Scientist: The target is a DUF4625 domain-containing protein from Flavobacteriaceae: MKFLKQISVFFLLATAFVSCNDEDPDTDGPTIEITNISDNQEFKFGEDLVMNFMFTDQTGVYEYAYEIYSKDNLPKEFKVNQKLFDLQGYFTEINQIQTVILPEKSTNETYAEGDYLIKVQASDINQIVSTYYKPIRIVYPETQE

The starting binder is an antibody Fv: VH: QVQLQESGPGLVKPSETLSLTCTVSGFSISSDHIHWVRQAPGKGLEWLGVILPNGIPLYNTPFTSRLTISVDTSKNQFSLKLSSVTAADTAVYYCARTDNNFFSHWGQGTLVTVSS VL: EIVLTQSPDFQSVTPKEKVTITCRASQSVRRNLHWYQQKPDQSPKLLIKHASTLESGIPSRFSGSGSGTDFTLTINSLEAEDAATYYCQQDLFDHPTFGQGTKLEIK

Modelled complex:
């Protein structure tokens, strides 16, 4: 009795989702969030920058990309050129984790400290693209003196 | 209802700072972006910049040294300041709202003339 | 920067005719292309979003098509009130850019 009631409730919810079904196609691109980074959060060169992306779209999330660059076009900026990832559109909600190595200071390679942007783009199966920006700061670790 | 209204002086002298305010109502500041777009008389539309919901401005490259866009959330007002103006900055200035991609709502625009 | 090139720059048209305006992007903008109408001394008004979706309240004689680099705005059975300048706009790359505009005048 209890088991049959639970199956019947689950089956009705499943059929209701399938039968309720004329979604409003093509009006909005995906919703994008970086869930583990606060606005203007400070990172240190030499650390790993870990980004937890959350994507949501009624039609399915097809692909995403990110890039990282300085907000004010700083000379000698650290930069991650656009990286593209295929999600194929199977899921209306999906989480993705990406890690960027922030390089240590070297004799021949010093990057500008300051304000940076993480730019994230995601498309749905209808090829509508949304764009999201997360401001961060990147600085070198302080030397103990 | 979503409403946007530009205001500011209609005449600005060369080399001075153009200062405009956009007063908004009827939408969520946390999800929507306010952009500034201008149109020189008889010319096309030129995007100037946007203020992101987190208060960070992004500027069109030619304007990065002269343009400041800001928000006062307590007054529901967005501001534009353009320094060192010339006659080339004479235009109708619009504020416009997006909820991600397209400009769904525009202010009526305000003409600013740069003349000595 | 993404350049949007509209064609024609100007067209004199007869009422009730079908009118076609094109917008070509210098790179693929997918379906992130929108169309605006601007009548003299007025703010731009959104007509078409995401290449082909008609904005609420816009007459059905307006339609949009295309994806990638080539887009078309079509006005079936032109009305006198459609005399205006039309702009395409993309929002896929960097910052929004607009086409140079297409001015329609009624003969």
């Amino acid at each position: 009795m209890k088991f049959l009631k639970q199956i019947s409730v689950f089956f009705l919810l499943a059929t209701a989702f399938v039968s309720c079904n004329d979604e409003d196609p093509d009006t909005d691109g995906p919703t994008i969030e970086i869930t583990n980074i606060s606005d203007n959060q400070e990172f240190k060169f030499g650390e790993d920058l870990v980004m937890n992306f959350m994507f949501t779209d009624q039609t399915g999330v097809y692909e995403y990309a990110y890039e990282i660059y300085s907000k004010d076009n700083l000379p000698k900026e650290f930069k991650v050129n656009q990286k593209l990832f295929d999600l194929q559109g199977y899921f209306t909600e999906i989480n993705q984790i990406q890690t960027v190595i922030l390089p240590e200071k070297s004799t021949n390679e010093t990057y500008a400290e300051g304000d940076y942007l993480i730019k994230v783009q995601a498309s749905d199966i209808n090829q509508i693209v949304s764009t999201y920006y997360k401001p961060i700061r990147i600085v070198y670790p302080e030397t103990q003196e | 209802q979503v409403q946007l209204q530009e205001s500011g002086p209609g005449l600005v002298k060369p080399s001075e700072t153009l200062s405009l305010t956009c007063t908004v109502s009827g939408f969520s500041i946390s999800s929507d972006h306010i952009h500034w777009v201008r149109q020189a008389p008889g010319k096309g539309l030129e995007w100037l910049g946007v203020i992101l919901p987190n208060g960070i401005p992004l500027y069109n490259t030619p304007f990065t040294s002269r343009l400041t866009i800001s928000v006062d959330t307590s007054k529901n007002q967005f501001s534009l300041k353009l320094s060192s103006v010339t006659a080339a900055d004479t235009a109708v200035y619009y504020c416009a709202r997006t909820d991600n991609n397209f400009f769904s709502h525009w202010g009526q625009g305000t003409l600013v003339t740069v003349s000595s | 920067e993404i350049v949007l090139t509209q064609s024609p720059d100007f067209q004199s048209v007869t009422p009730k005719e079908k009118v076609t305006i094109t917008c070509r992007a210098s790179q693929s903008v997918r379906r992130n292309l929108h169309w605006y109408q601007q009548k003299p001394d007025q703010s731009p008004k959104l007509l078409i979003k995401h290449a082909s979706t008609l904005e609420s309240g816009i007459p059905s004689r307006f339609s949009g098509s295309g994806s990638g680099t080539d887009f078309t705005l079509t006005i079936n059975s032109l009305e006198a009130e459609d005399a205006a300048t039309y702009y395409c706009q993309q929002d896929l790359f960097d910052h929004p850019t607009f086409g140079q505009g297409t001015k329609l005048e009624i003969k």

Where do they meet?

Colleague: The structures and outcomes here all reflect how a predictive model sees the interface, not laboratory measurements. Numbering is sequential along each chain; HC and LC mark the antibody's heavy and light chains, and unprefixed residues are the target's.

The site is mostly strands with adjoining loops. LC CDR1 lies along N126 to V129, HC CDR2 covers Y133 and P135, and HC CDR3 places the acidic HC D99 near D28.

Scientist: What happens with HC I56->H and HC L58->F?

Colleague: HC I56 rests against K71 and P135, and HC L58 against Y133. The predicted effect is strongly negative. No reliable pose emerges, so I can only infer that rigid rings fit poorly at one or both positions.

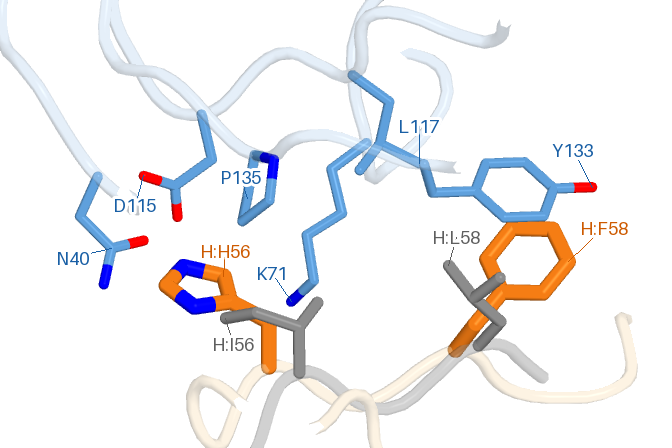
HC I56->H and HC L58->F near K71, L117, Y133 and P135, with old side chains gray, new ones orange and target residues blue. Only one of the repeated predictions is pictured each time, with dashes for its possible hydrogen bonds; the text follows the consensus of the predictions, so the two can differ.

Scientist: And HC I56->V with LC R30->Y?

Colleague: HC I56 again starts against K71 and P135. LC R30 forms a salt bridge with E63, hydrogen-bonds to Q127 and lies over Q127 and V129. This mutant is predicted to bind more tightly and becomes the incumbent, the design to build on. HC V56 keeps P135, while LC Y30 covers Q127, V129 and F10. Aromatic packing may outweigh the lost salt bridge, though either replacement could be responsible.

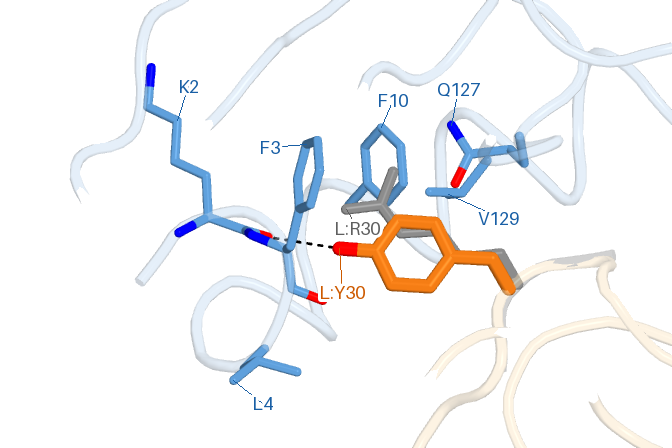
LC R30->Y near F10, Q127 and V129, with the old binder laid onto the new pose.

Scientist: What about LC Y30->L, LC K49->Q and LC F93->V?

Colleague: LC Y30 has those same contacts, framework residue LC K49 grazes T27, and LC F93 touches L4. Together the replacements are predicted to be highly deleterious. The binder cannot be placed with confidence. Losing aromatic surface is a plausible cause, but the effects are inseparable.

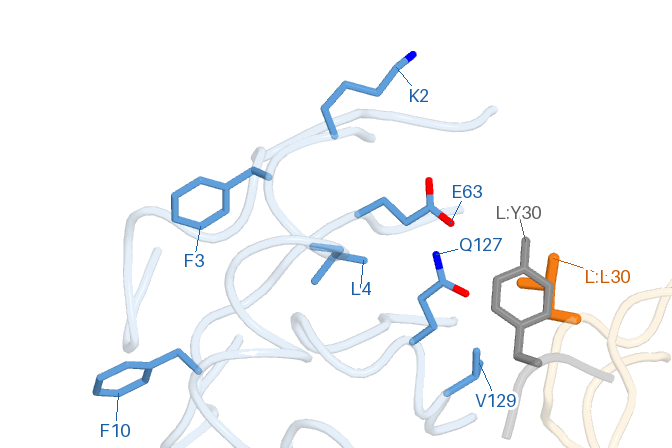
LC Y30->L with F10, E63, Q127 and V129.

Scientist: How does LC L92->V fare alone?

Colleague: LC L92 contacts V129, and its backbone hydrogen-bonds to Q121. The replacement is computed to be favorable and joins the incumbent. Valine keeps both interactions, so the contacts don't explain the gain; perhaps its shorter, beta-branched side chain sits more easily beside V129.

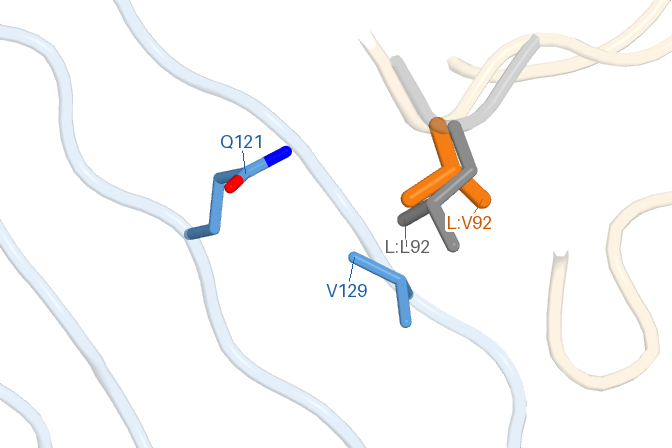
LC L92->V beside Q121 and V129.

Scientist: And its neighbor, LC F93->Y?

Colleague: In this incumbent, LC F93 has no lasting contact with the target. The change is predicted to be neutral and is not kept. Tyrosine finds no partner either, although the pose shifts and LC H50 and LC T53 lose their contacts with T27. That suggests some latitude at this loop.

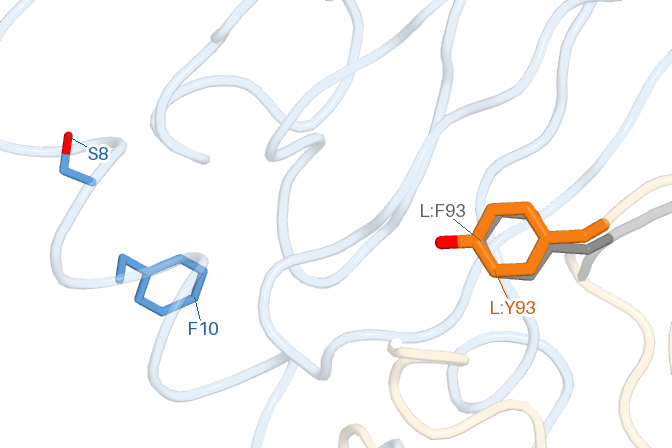
LC F93->Y with S8 and F10.

Scientist: What do HC V56->T and HC N100->L do?

Colleague: HC V56 leans on P135, and HC N100 hydrogen-bonds to S130. Predicted binding is essentially unchanged, so the incumbent stays. Threonine, similar in shape to valine, brushes K71, L117 and P135, while leucine makes no persistent contact. The bond to S130 appears dispensable.

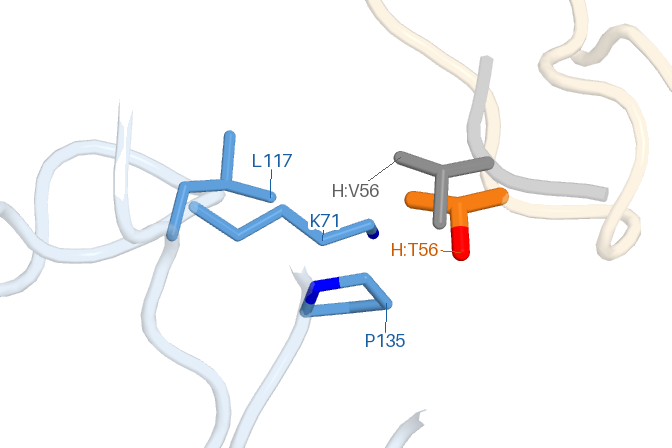
HC V56->T among K71, L117 and P135.

Scientist: Suppose HC N54->T is paired with HC L58->F?

Colleague: HC N54 touches D39 and P135, and HC L58 sits against Y133. The pair is predicted to weaken binding greatly. In a shifted pose, threonine loses P135 and only skims D39, while phenylalanine meets L117 and Y133. The larger ring may displace the loop, or the asparagine may be missed.

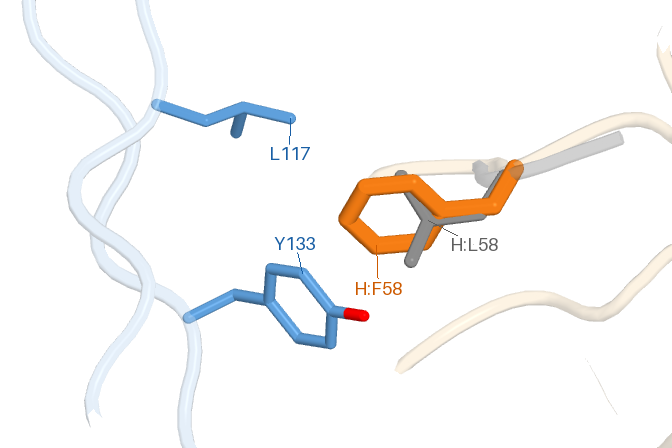
HC L58->F beside L117 and Y133.

Scientist: And HC L58->Y with LC R31->T?

Colleague: HC L58 still contacts Y133. LC R31 hydrogen-bonds to the N126 backbone and lies against Q127, pairing with it backbone to backbone. This mutant is computed to be very unfavorable, and has no dependable pose. Every mutant with an aromatic at HC 58 so far fares badly, hinting at limited room, but threonine may also be too short to stand in for LC R31.

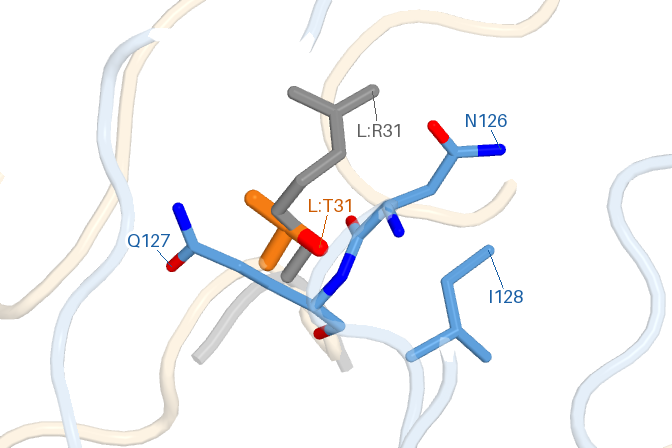
LC R31->T near N126, Q127 and I128, with the mutant laid onto the earlier design's pose.

Scientist: What comes of HC P57->T and HC D99->N?

Colleague: HC P57 grazes K71, and HC D99 now has no stable contact. The predicted effect is positive, and both enter the incumbent. The new residues engage the target no more than the old, but HC V56 gains L117 while LC T53 loses T27. Removing proline may let the loop settle, and removing a negative charge may ease repulsion from D28.

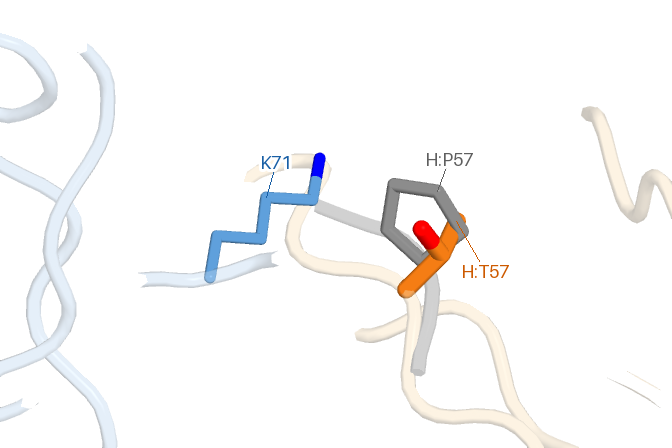
HC P57->T beside K71.

Scientist: How about HC T57->G with HC N100->K?

Colleague: Both old residues make only glancing contact, HC T57 with K71 and HC N100 with D28 and G29. The mutant is predicted to bind more weakly. Glycine loses touch with the target, yet lysine lies against D28 and hydrogen-bonds to T31, and LC K49 gains a salt bridge with D24. Those gains don't explain the outcome; glycine may make HC CDR2 too flexible.

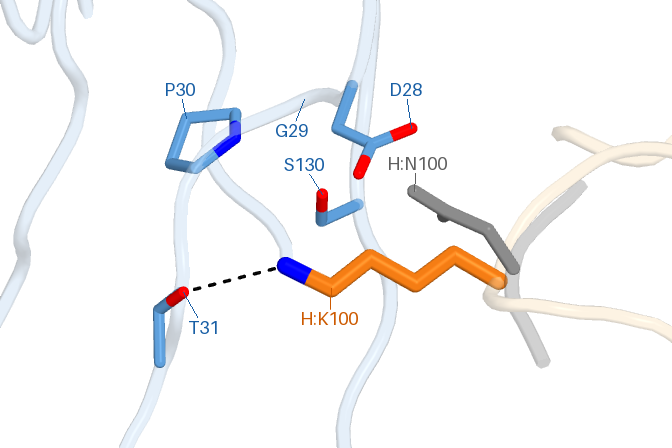
HC N100->K with D28, G29, T31 and S130.

Scientist: And HC N100->Y with LC Y30->E?

Colleague: HC N100 skims D28 and G29, while LC Y30 covers Q127 and V129 and now hydrogen-bonds to E63. These replacements are predicted to be strongly deleterious. HC Y100 hydrogen-bonds to D28 and LC F93 reaches L4, but the pose moves, LC E30 loses V129, and LC R31 loses its backbone pairing with Q127. A carboxylate probably suits neither hydrophobic V129 nor acidic E63, though the new tyrosine may contribute.

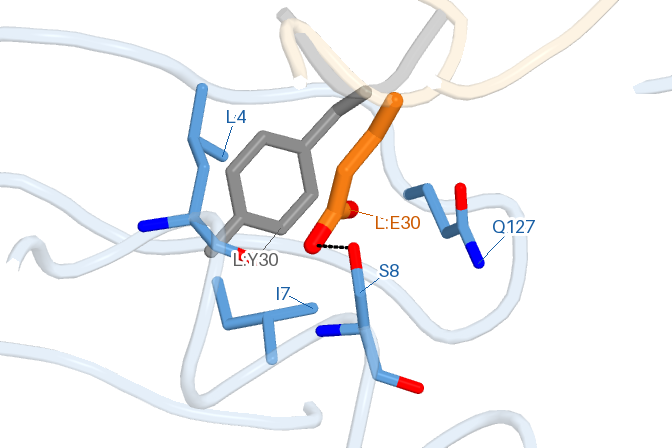
LC Y30->E near L4, I7, S8 and Q127, with the old binder laid onto the new pose.

Scientist: What about HC N100->Q, HC N101->H and LC P96->W?

Colleague: HC N100 has those light loop contacts, HC N101 hydrogen-bonds to the V129 backbone, and LC P96 has no regular target partner. The combination is predicted to strengthen binding and becomes the incumbent. Glutamine lies along S130 and T131 and hydrogen-bonds to the T131 backbone, histidine trades the V129 bond for contact with S130, and tryptophan makes no sustained target contact. A closer fit along the strand may help, as might indirect loop support from tryptophan.

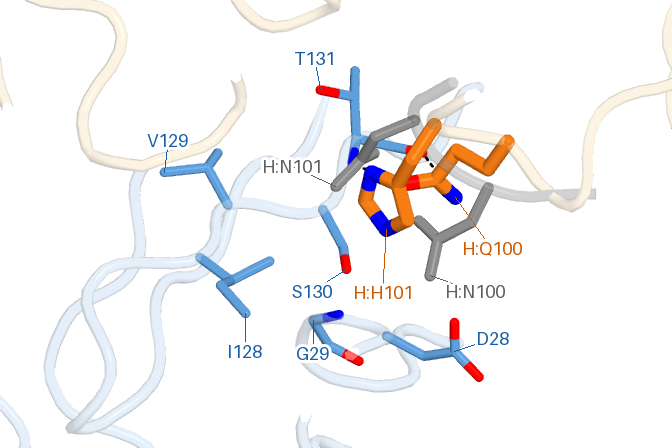
HC N100->Q and HC N101->H near V129, S130 and T131.

Scientist: And HC T57->V, HC Q100->S and LC Y30->F?

Colleague: HC T57 brushes K71, HC Q100 engages S130 and T131, and LC Y30 meets E63, Q127 and V129. The computed effect is neutral, leaving the incumbent in place. Valine and serine lack lasting contacts, while phenylalanine keeps Q127 and V129 and adds F3. Unless the effects cancel, the ring at LC 30 matters more than its hydroxyl, and HC Q100 is not essential.

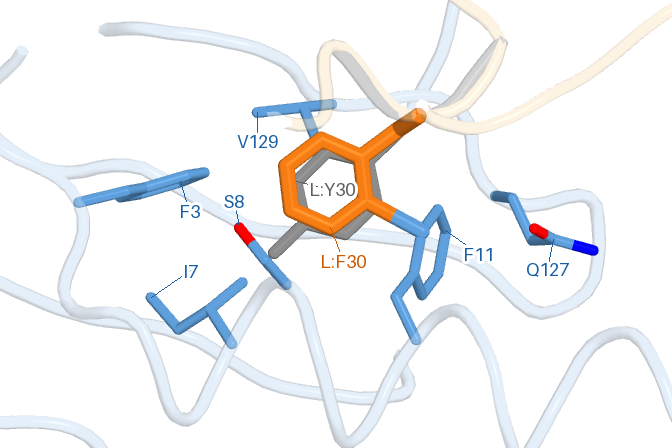
LC Y30->F near F3, Q127 and V129, with the old binder laid onto the new pose.

Scientist: What follows from HC V56->Y and LC H50->F?

Colleague: HC V56 nestles among L117, Y133 and P135; LC H50 touches I128 and hydrogen-bonds to the T27 backbone. The pair is computed to be unfavorable. Tyrosine exchanges Y133 for K71, and phenylalanine contacts T27 and I128 without the hydrogen bond. Since an earlier mutant loses that bond harmlessly, bulk at HC 56 seems the likelier cause.

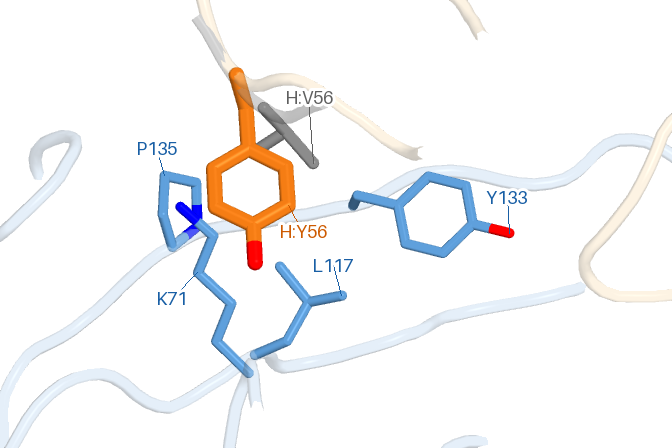
HC V56->Y among K71, L117, Y133 and P135.

Scientist: Which design comes out best overall?

Colleague: The incumbent, carrying HC I56->V, HC P57->T, HC D99->N, HC N100->Q, HC N101->H, LC R30->Y, LC L92->V and LC P96->W. Its interface is confidently modelled, and it is predicted to bind much more tightly than the start. Its sequence is: VH: QVQLQESGPGLVKPSETLSLTCTVSGFSISSDHIHWVRQAPGKGLEWLGVILPNGVTLYNTPFTSRLTISVDTSKNQFSLKLSSVTAADTAVYYCARTNQHFFSHWGQGTLVTVSS VL: EIVLTQSPDFQSVTPKEKVTITCRASQSVYRNLHWYQQKPDQSPKLLIKHASTLESGIPSRFSGSGSGTDFTLTINSLEAEDAATYYCQQDVFDHWTFGQGTKLEIK

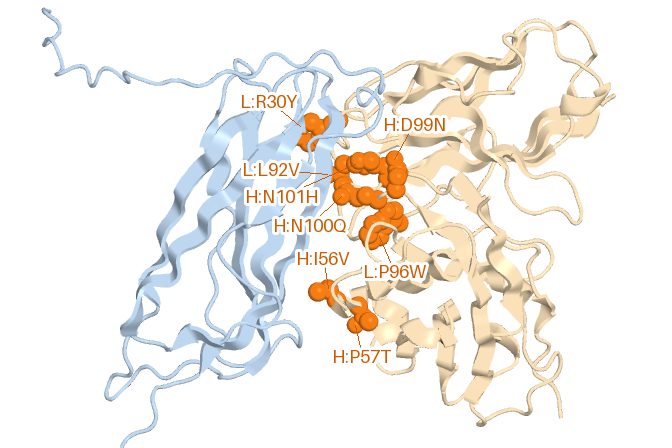
The whole final complex, target pale blue and binder pale orange, with side chains that differ from the start as orange spheres.

Scientist: So what does this target want from a binder?

Colleague: Around Q127 and V129, the predictions favor an aromatic at LC 30 and a compact valine at LC 92, the only gain traced to a single replacement. LC R31 and LC N32 anchor this stretch through hydrogen bonds to the target's backbone.

At L117, Y133 and P135, they favor modest aliphatic side chains, namely HC L52, HC V56 and HC L58, with HC N54 bonding to the Y133 backbone. In HC CDR3 they favor uncharged polar residues: HC N99 hydrogen-bonds to D28 in the final design, HC H101 meets S130, and HC 100 allows some variety.

They argue against rings at HC 56 or HC 58, glycine at HC 57, and acidic residues facing D28 or E63, though each warning rests on mutants with several replacements.